Client: I want to learn what improves a 91-residue minibinder against an archaeal protein, the DUF5655 domain-containing protein from unclassified Euryarchaeota. These are the sequences.

Target, DUF5655 domain-containing protein: MTAWKRAGREPRQLINEWLASLQRVAAERGDHVVMRVNRNWIAFRSENQRRAFAEIRPTRYRVEVFILPERRSLSDPAGIARPSPRTQGWNWFRTKFHVVGNGHGKAALSLIRQSYTSPSVRTSRSRMRTKGRQSRLETAVSRDGGIVDEDDK

Starting binder: MSEEEYKEAFLEYLDEFLEKFAKRKGLSDETKRKLRAITFKQFLARISGNYDVEFSPEEEKLMEIFEADPEFMEEMQDFFEDFNEEFAEEE

Predicted starting complex, target first:
Amino acid sequence: MTAWKRAGREPRQLINEWLASLQRVAAERGDHVVMRVNRNWIAFRSENQRRAFAEIRPTRYRVEVFILPERRSLSDPAGIARPSPRTQGWNWFRTKFHVVGNGHGKAALSLIRQSYTSPSVRTSRSRMRTKGRQSRLETAVSRDGGIVDEDDK
Amino acid sequence: MSEEEYKEAFLEYLDEFLEKFAKRKGLSDETKRKLRAITFKQFLARISGNYDVEFSPEEEKLMEIFEADPEFMEEMQDFFEDFNEEFAEEE
Repeated sequence: MTAWKRAGREPRQLINEWLASLQRVAAERGDHVVMRVNRNWIAFRSENQRRAFAEIRPTRYRVEVFILPERRSLSDPAGIARPSPRTQGWNWFRTKFHVVGNGHGKAALSLIRQSYTSPSVRTSRSRMRTKGRQSRLETAVSRDGGIVDEDDK
Repeated sequence: MSEEEYKEAFLEYLDEFLEKFAKRKGLSDETKRKLRAITFKQFLARISGNYDVEFSPEEEKLMEIFEADPEFMEEMQDFFEDFNEEFAEEE
């Protein structure tokens, strides 16, 4: 059973409306946004960016959404965004929110759209930190089968 | 496919990814095993929707290190997207 089959009628309508809006935005940028249905969630994916920018977990009445940007970088006048749990992937999607019924459907779309237009997290982090972190990573982990974990108290 | 088979498939794909990544980066078998455990815990949290998961202090150290590595983060994202596409189900 897929995530789409678990969705109730109102969540399905909302997700379809979000997708249609994002596809119009993407077309203006020469891009395609597609919906990928997985076993436990739905992804909105940009073909040009080669990334999912939203993960959506519908239930019968409610839609939980995870998006890329940190909450503090978002415009959220409705105040629905929250930090994602650290356990949500490798801290990949930084913000979450939920929608029950049609209450905050437009606010949710605005947040998802901000994720779609955000700079790539990979690009931003890679440019700013590659030399220092990569060197430290290779020293700390790649040359030692767990060395430094011991005796540094 | 059953949920158990889905989890086993994830681990098989993850093992292949981690083997290649660890060999290229010179990571120890111990570090590889810890990355595997961390990633699988996160996967289980995602598929259940229950994010109340505990990590050991050692796992948290590795999470901080690898979350700060842009190459790892990019390749891990590609891995997840590849896995998700392979096991995506169209209606």

How does the starting design sit?

Consultant: First, a caution: the structures are modelled and the rankings come from computed interface scores, not from binding measurements, so whether any of these designs binds is unknown.

In the model, helices 2, 3 and 4 of the binder make most of the contacts. The target's W90, on a loop, is the hub: L35, I38, Q42, M63, F66, E67, F72, M73 and M76 of the binder all lie against it, and T39 and Q42 hydrogen-bond to it. Helix 4 is rich in acids that face target arginines: D78 pairs with R122, E81 with R45 and E85 with R36. On helix 2, the binder's R46 pairs with the target's E55. The loop after helix 2 places Y51, V53 and F55 against T87.

Client: Start with F72P, near the beginning of helix 4. How does that mutant compare with the starting design?

Consultant: It ranks lower, so the starting design remains the running best. F72 lies against the target's W90, while P72 has no lasting contact with the target. The pose also shifts, and E67 loses W90. Proline lacks the aromatic ring and fits poorly within a helix, which probably explains the drop.

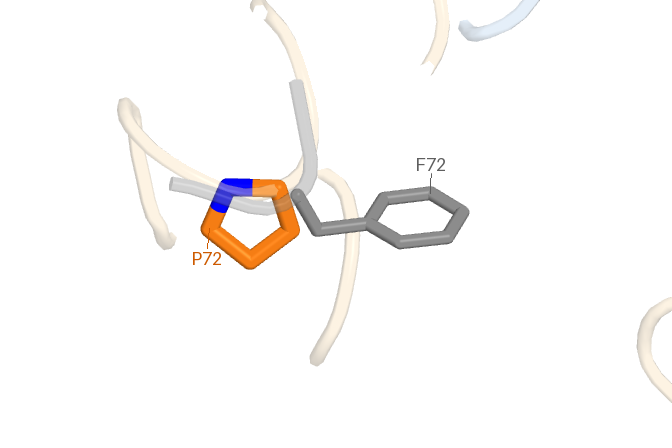
F72P, with the old side chain gray and the new one orange, the old binder laid onto the new pose; target residues would be blue, but none is close enough to be drawn. These views use one predicted model apiece and draw its polar contacts as dashes; the text follows the consensus of the predictions, so the two can differ.

Client: Next is E89K, close to the end of helix 4.

Consultant: The predicted effect is neutral, and the running best stays as it is. E89 touches the target's T2 and shares a backbone hydrogen bond with V37. K89 keeps neither, and the pose shifts. The contacts at this end of the helix seem to count for little in the prediction.

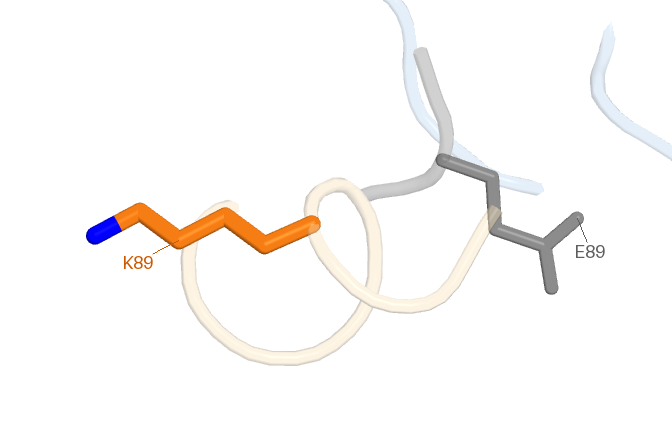
E89K, the old binder laid onto the new pose, with no target residue close enough to be drawn.

Client: What about the double mutant E74W/E91A, which changes helix 4 and the tail?

Consultant: It ranks level with the running best, which is kept. E74 rests on the target's R122, whereas W74 moves to R51. E91 touches K5, and A91 touches nothing. The pose shifts too, and the contacts don't show whether one mutation offsets the other.

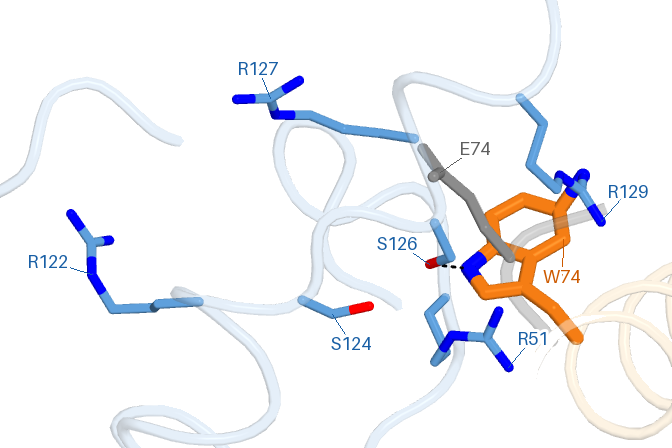
E74W, with target residues R51, R122, S124, S126, R127 and R129 drawn.

Client: M73K puts a positive charge on helix 4, facing W90 and W92. How does it fare?

Consultant: This mutant outperforms the starting design in silico and becomes the running best. M73 lies against both tryptophans. K73 keeps W92, gives up W90, and gains a hydrogen bond to the backbone of the target's N91. It also sits near R94, a like charge. The new hydrogen bond may outweigh that repulsion, though the pose shifts as well and F55 now reaches R86.

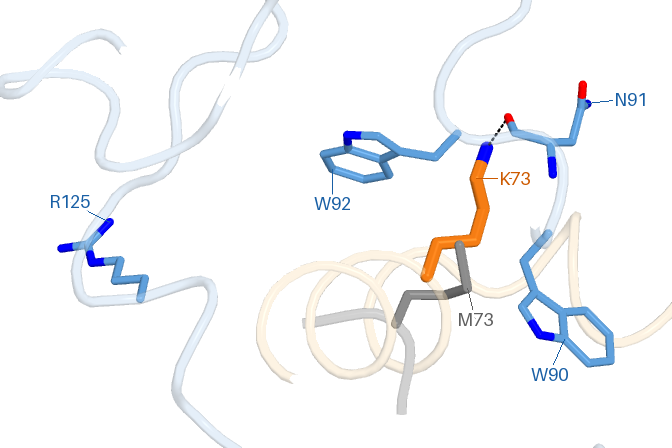
M73K, with target residues W90, N91, W92 and R125 drawn.

Client: With K73 in place, consider F72W/E81Q, both on helix 4.

Consultant: There is no real change in rank, so the running best stands. W72 covers the target's W90 as F72 does. E81 has a salt bridge with R45 and a hydrogen bond to the backbone of A52; Q81 gives up the charge but hydrogen-bonds to both. The likely reason is that each replacement preserves the character of the original, aromatic at 72 and polar at 81.

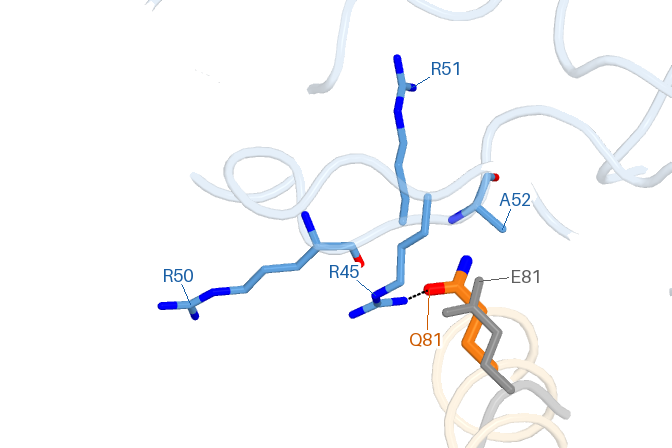
E81Q, with target residues R45, R50, R51 and A52 drawn.

Client: F66Q swaps a phenylalanine on helix 3 for a polar side chain.

Consultant: It underperforms in silico by a wide margin, and the running best is unchanged. F66 is buried against W90, L137 and V141 of the target; Q66 has only a faint contact with L137. The pose shifts, and L35, I38 and T39 all lose W90. A polar side chain is probably a poor match for such a greasy, aromatic patch.

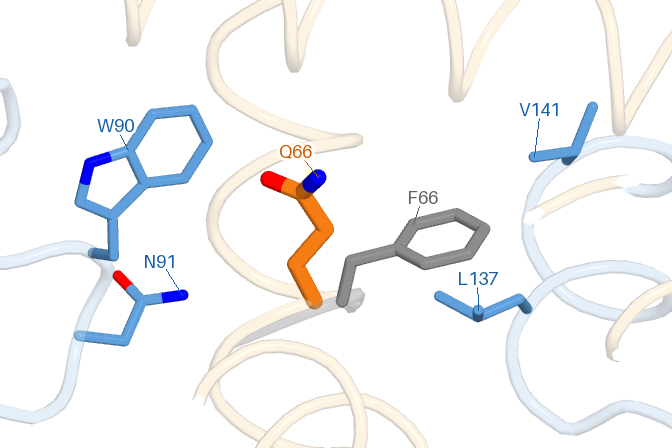
F66Q, with target residues W90, N91, L137 and V141 drawn.

Client: E81 comes up again, this time as E81V.

Consultant: The mutation is computed to be unfavorable, and E81 is retained. The salt bridge with the target's R45 and the hydrogen bond to the backbone of A52 both vanish, leaving V81 with slight contact to those two residues. Since glutamine holds its rank here and valine doesn't, the position seems to need a polar group more than a full charge.

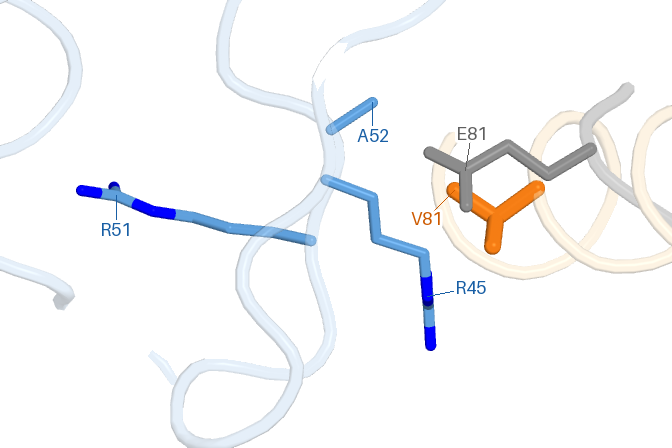
E81V, with target residues R45, R51 and A52 drawn.

Client: Now Q77F/E85F, two phenylalanines on the target-facing side of helix 4.

Consultant: The pair ranks higher and becomes the running best, alongside K73. Q77 touches only W92, while F77 spreads over R51, A52, W92 and F93. E85 has a salt bridge with R36; F85 trades it for packing against R36, V37, N38 and A43. On helix 2, Q42 and R46 gain hydrogen bonds to the backbones of G89 and Q88. Added aromatic surface is the likely benefit, but this mutant can't divide the credit between the two.

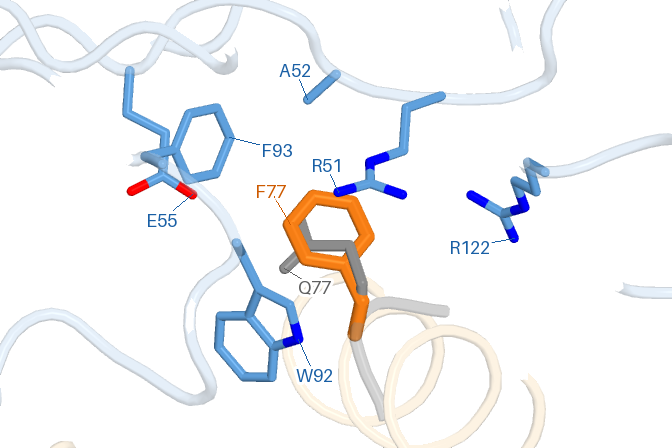
Q77F, with target residues R51, A52, E55, W92, F93 and R122 drawn.

Client: F85Y adds a hydroxyl to one of those new rings.

Consultant: The predicted effect is nil, and F85 stays in the running best. Y85 still covers the target's R36, V37 and N38 but loses A43, and its hydroxyl finds no target partner. The aromatic ring, which both versions share, probably does most of the work.

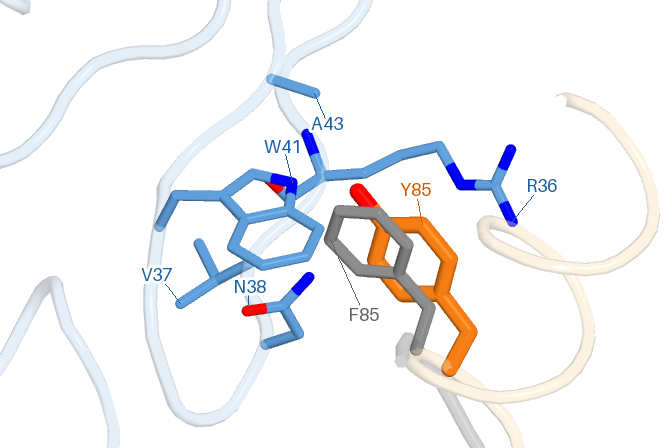
F85Y, with target residues R36, V37, N38, W41 and A43 drawn.

Client: F77L/F80M replaces two helix 4 phenylalanines with aliphatic side chains.

Consultant: This mutant ranks lower, and the running best keeps both rings. L77 holds on to R51 and W92 but loses A52 and F93. F80 sits against W92, and M80 has no lasting contact. Less aromatic cover over the target is a plausible cause, though the two mutations can't be told apart.

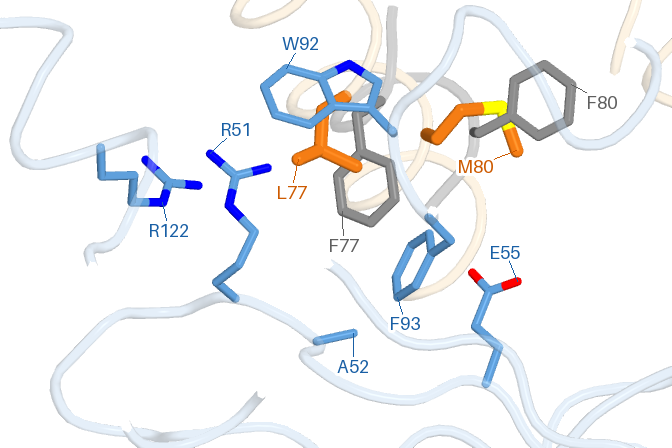
F77L and F80M, with target residues R51, A52, E55, W92, F93 and R122 drawn.

Client: E3Y/Y6R moves to helix 1, near the target's R39.

Consultant: The predicted effect is strongly negative, so the running best stands. Y6 rests on R39; R6 instead brings a like charge close to it. E3 only grazes R39, and Y3 makes no contact. Repulsion between the arginines may contribute, but the pose also shifts and the mutations come together.

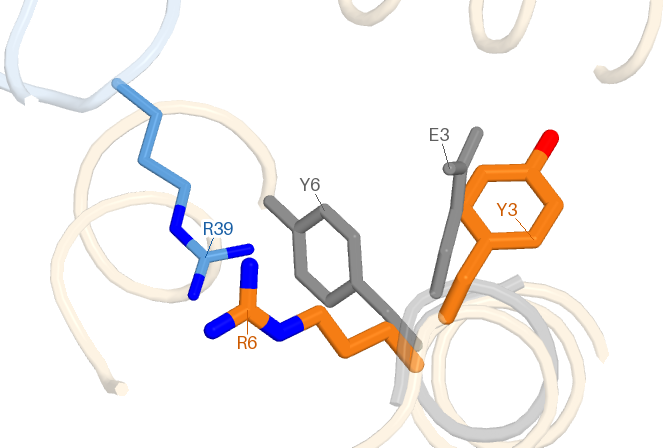
Y6R and E3Y, the old binder laid onto the new pose, with target residue R39 drawn.

Client: T39W/E74Y pairs a large ring on helix 2 with another on helix 4.

Consultant: It ranks far lower, and the running best is kept. T39 hydrogen-bonds to the target's W90, whereas W39 only stacks up against it. E74 has a salt bridge with R122 in the running best; Y74 keeps the contact without the charge. The pose shifts, L35 loses W90 and Q42 loses G89. Tryptophan's bulk may disturb helix 2, but the share of each mutation is unknown.

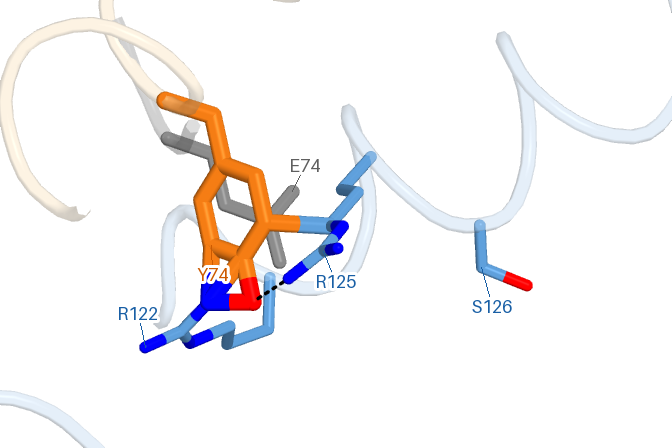
E74Y, with target residues R122, R125 and S126 drawn.

Client: F77T tests position 77 alone.

Consultant: That mutation is computed to be highly unfavorable, and F77 remains. T77 reaches only W92, losing R51, A52 and F93, and Q42 and K73 each lose a contact nearby. Threonine is probably too small to cover this surface. Because nothing else is changed, the result ties the running best's rank to F77 itself.

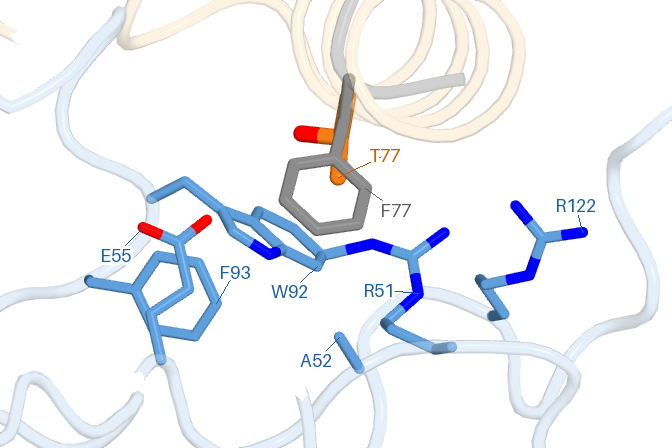
F77T, with target residues R51, A52, E55, W92, F93 and R122 drawn.

Client: T39S/M63K combines a small trim on helix 2 with a new lysine on helix 3.

Consultant: The double mutant outperforms the running best in silico and replaces it. S39 keeps the hydrogen bond to the target's W90. M63 lies against R86 and W90; K63 does too, and adds hydrogen bonds to the backbones of R86 and G89, despite the like charge of R86. Those new bonds are the likeliest gain, although no mutant separates the two mutations.

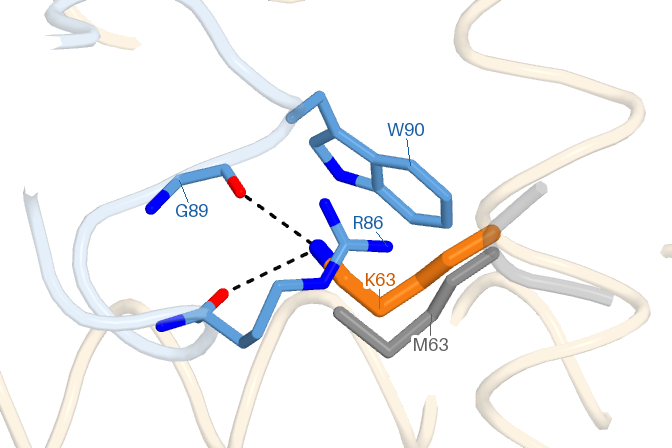
M63K, with target residues R86, G89 and W90 drawn.

Client: D69M sits in the loop between helices 3 and 4.

Consultant: It ranks about level, so D69 stays in the running best. D69 has a salt bridge with the target's R133 and touches L137; M69 has neither. The pose shifts, with F85 gaining contact with V37 and N38 while M1 loses R39. The contacts don't say why the loss costs nothing.

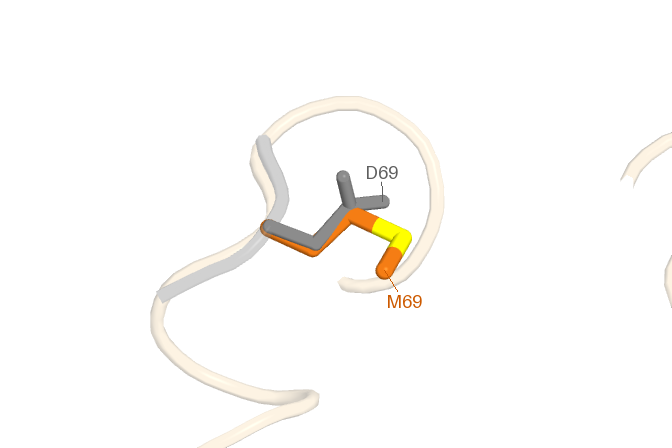
D69M, the old binder laid onto the new pose, with no target residue close enough to be drawn.

Client: Q42I takes a hydrogen-bonding side chain out of the middle of helix 2.

Consultant: The predicted effect is positive, and I42 joins the running best. Q42 hydrogen-bonds to W90 and to the backbone of G89. I42 forfeits both bonds yet still covers T87, G89 and W90. The pose shifts: A45 reaches T87 and R46 reaches W92, while M1 and Y6 lose R39. A nonpolar side chain probably suits the tryptophan surface better.

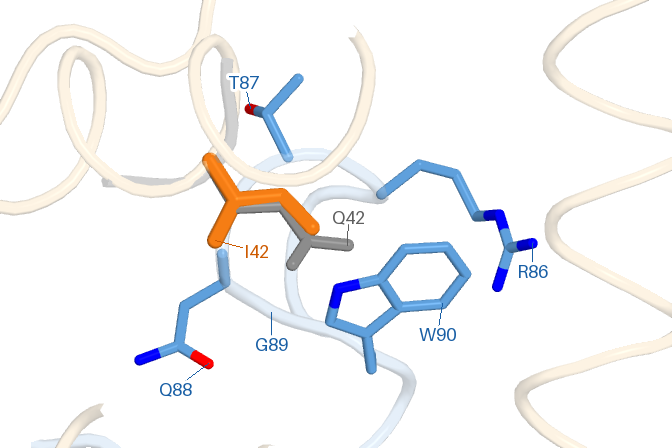
Q42I, with target residues R86, T87, Q88, G89 and W90 drawn.

Client: What does E67H/P70L do, around the turn from helix 3 to helix 4?

Consultant: It ranks lower, leaving the running best in place. H67 still touches W90 and N91 but loses E67's salt bridge with the target's R86. P70 makes no lasting contact, while L70 meets M128. E64 picks up a salt bridge with R86, yet F55 and K63 lose their packing there. Losing the acid at 67 may matter, but the pair can't be separated.

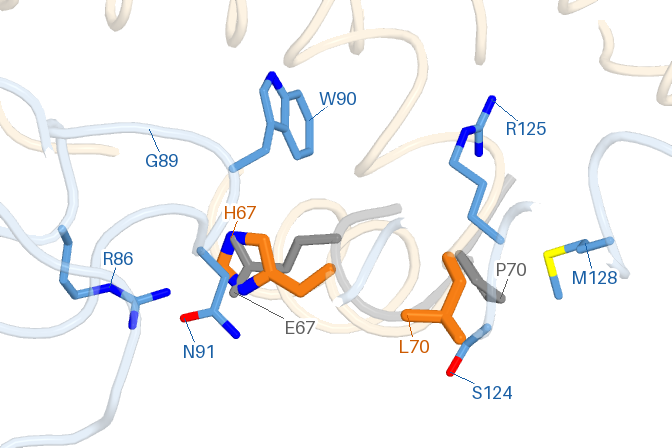
E67H and P70L, with target residues R86, G89, W90, N91, S124, R125 and M128 drawn.

Client: And V53S/F55Q, in the loop after helix 2?

Consultant: This mutant underperforms the running best by a large margin, so V53 and F55 stay. F55 covers R86 and T87, and V53 lightly touches T87. Neither S53 nor Q55 is placed reliably in the model, so the contacts can't explain the drop. Replacing nonpolar side chains with polar ones is a possible cause.

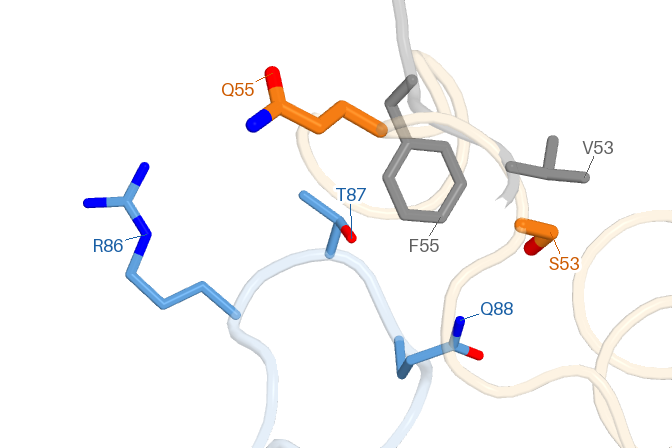
F55Q and V53S, with target residues R86, T87 and Q88 drawn.

Client: Which design finishes as the overall best?

Consultant: The Q42I mutant, which carries T39S, Q42I, M63K, M73K, Q77F and E85F together. It ranks far higher than the starting design, and its interface is predicted with confidence.

Overall best binder: MSEEEYKEAFLEYLDEFLEKFAKRKGLSDETKRKLRAISFKIFLARISGNYDVEFSPEEEKLKEIFEADPEFKEEMFDFFEDFNFEFAEEE

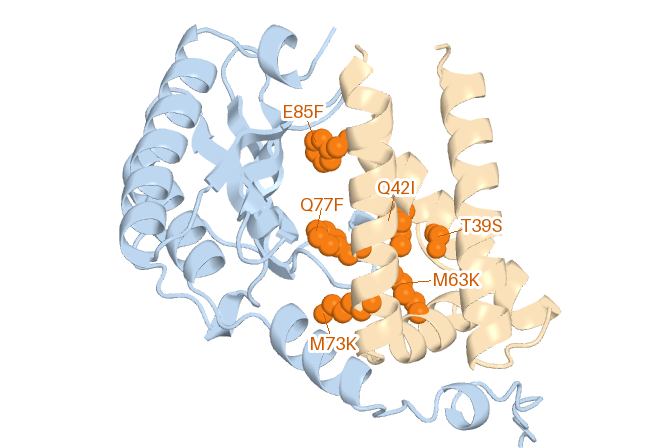
The whole final complex, with the target pale blue, the binder pale orange and the side chains that differ from the start shown as orange spheres.

Client: So what does this target want from a binder?

Consultant: Above all, the predictions favor a nonpolar, largely aromatic cradle for the target's W90 and W92. F66 and F77 have the clearest support, since a polar replacement at either one, tried alone, ranks far lower. Position 72 favors an aromatic ring and disfavors proline. Position 42 favors isoleucine over glutamine, and 85 accepts phenylalanine or tyrosine equally. F80 probably belongs with this group, but it is tested only alongside F77.

Around that cradle, the predictions favor polar side chains with a definite partner. Position 81 wants glutamate or glutamine to reach R45 and the backbone of A52, not valine. Lysine at 73 is favored where it can bond to the backbone of N91, and lysine at 63 appears to play a similar role at R86 and G89, though it arrives with T39S. An acid at 67, facing R86, looks worth keeping, with the same doubt about its partner mutation.

The target surface is rich in arginine, so a new positive charge seems to need a hydrogen bond to pay its way; arginine at 6, beside R39, comes with a large predicted loss, though not as a lone mutation. It also looks wise to leave V53 and F55 nonpolar and to avoid tryptophan at 39, again from paired mutations. Positions 69 and 89 tolerate the single changes tried, so they look like poor places to seek large predicted gains.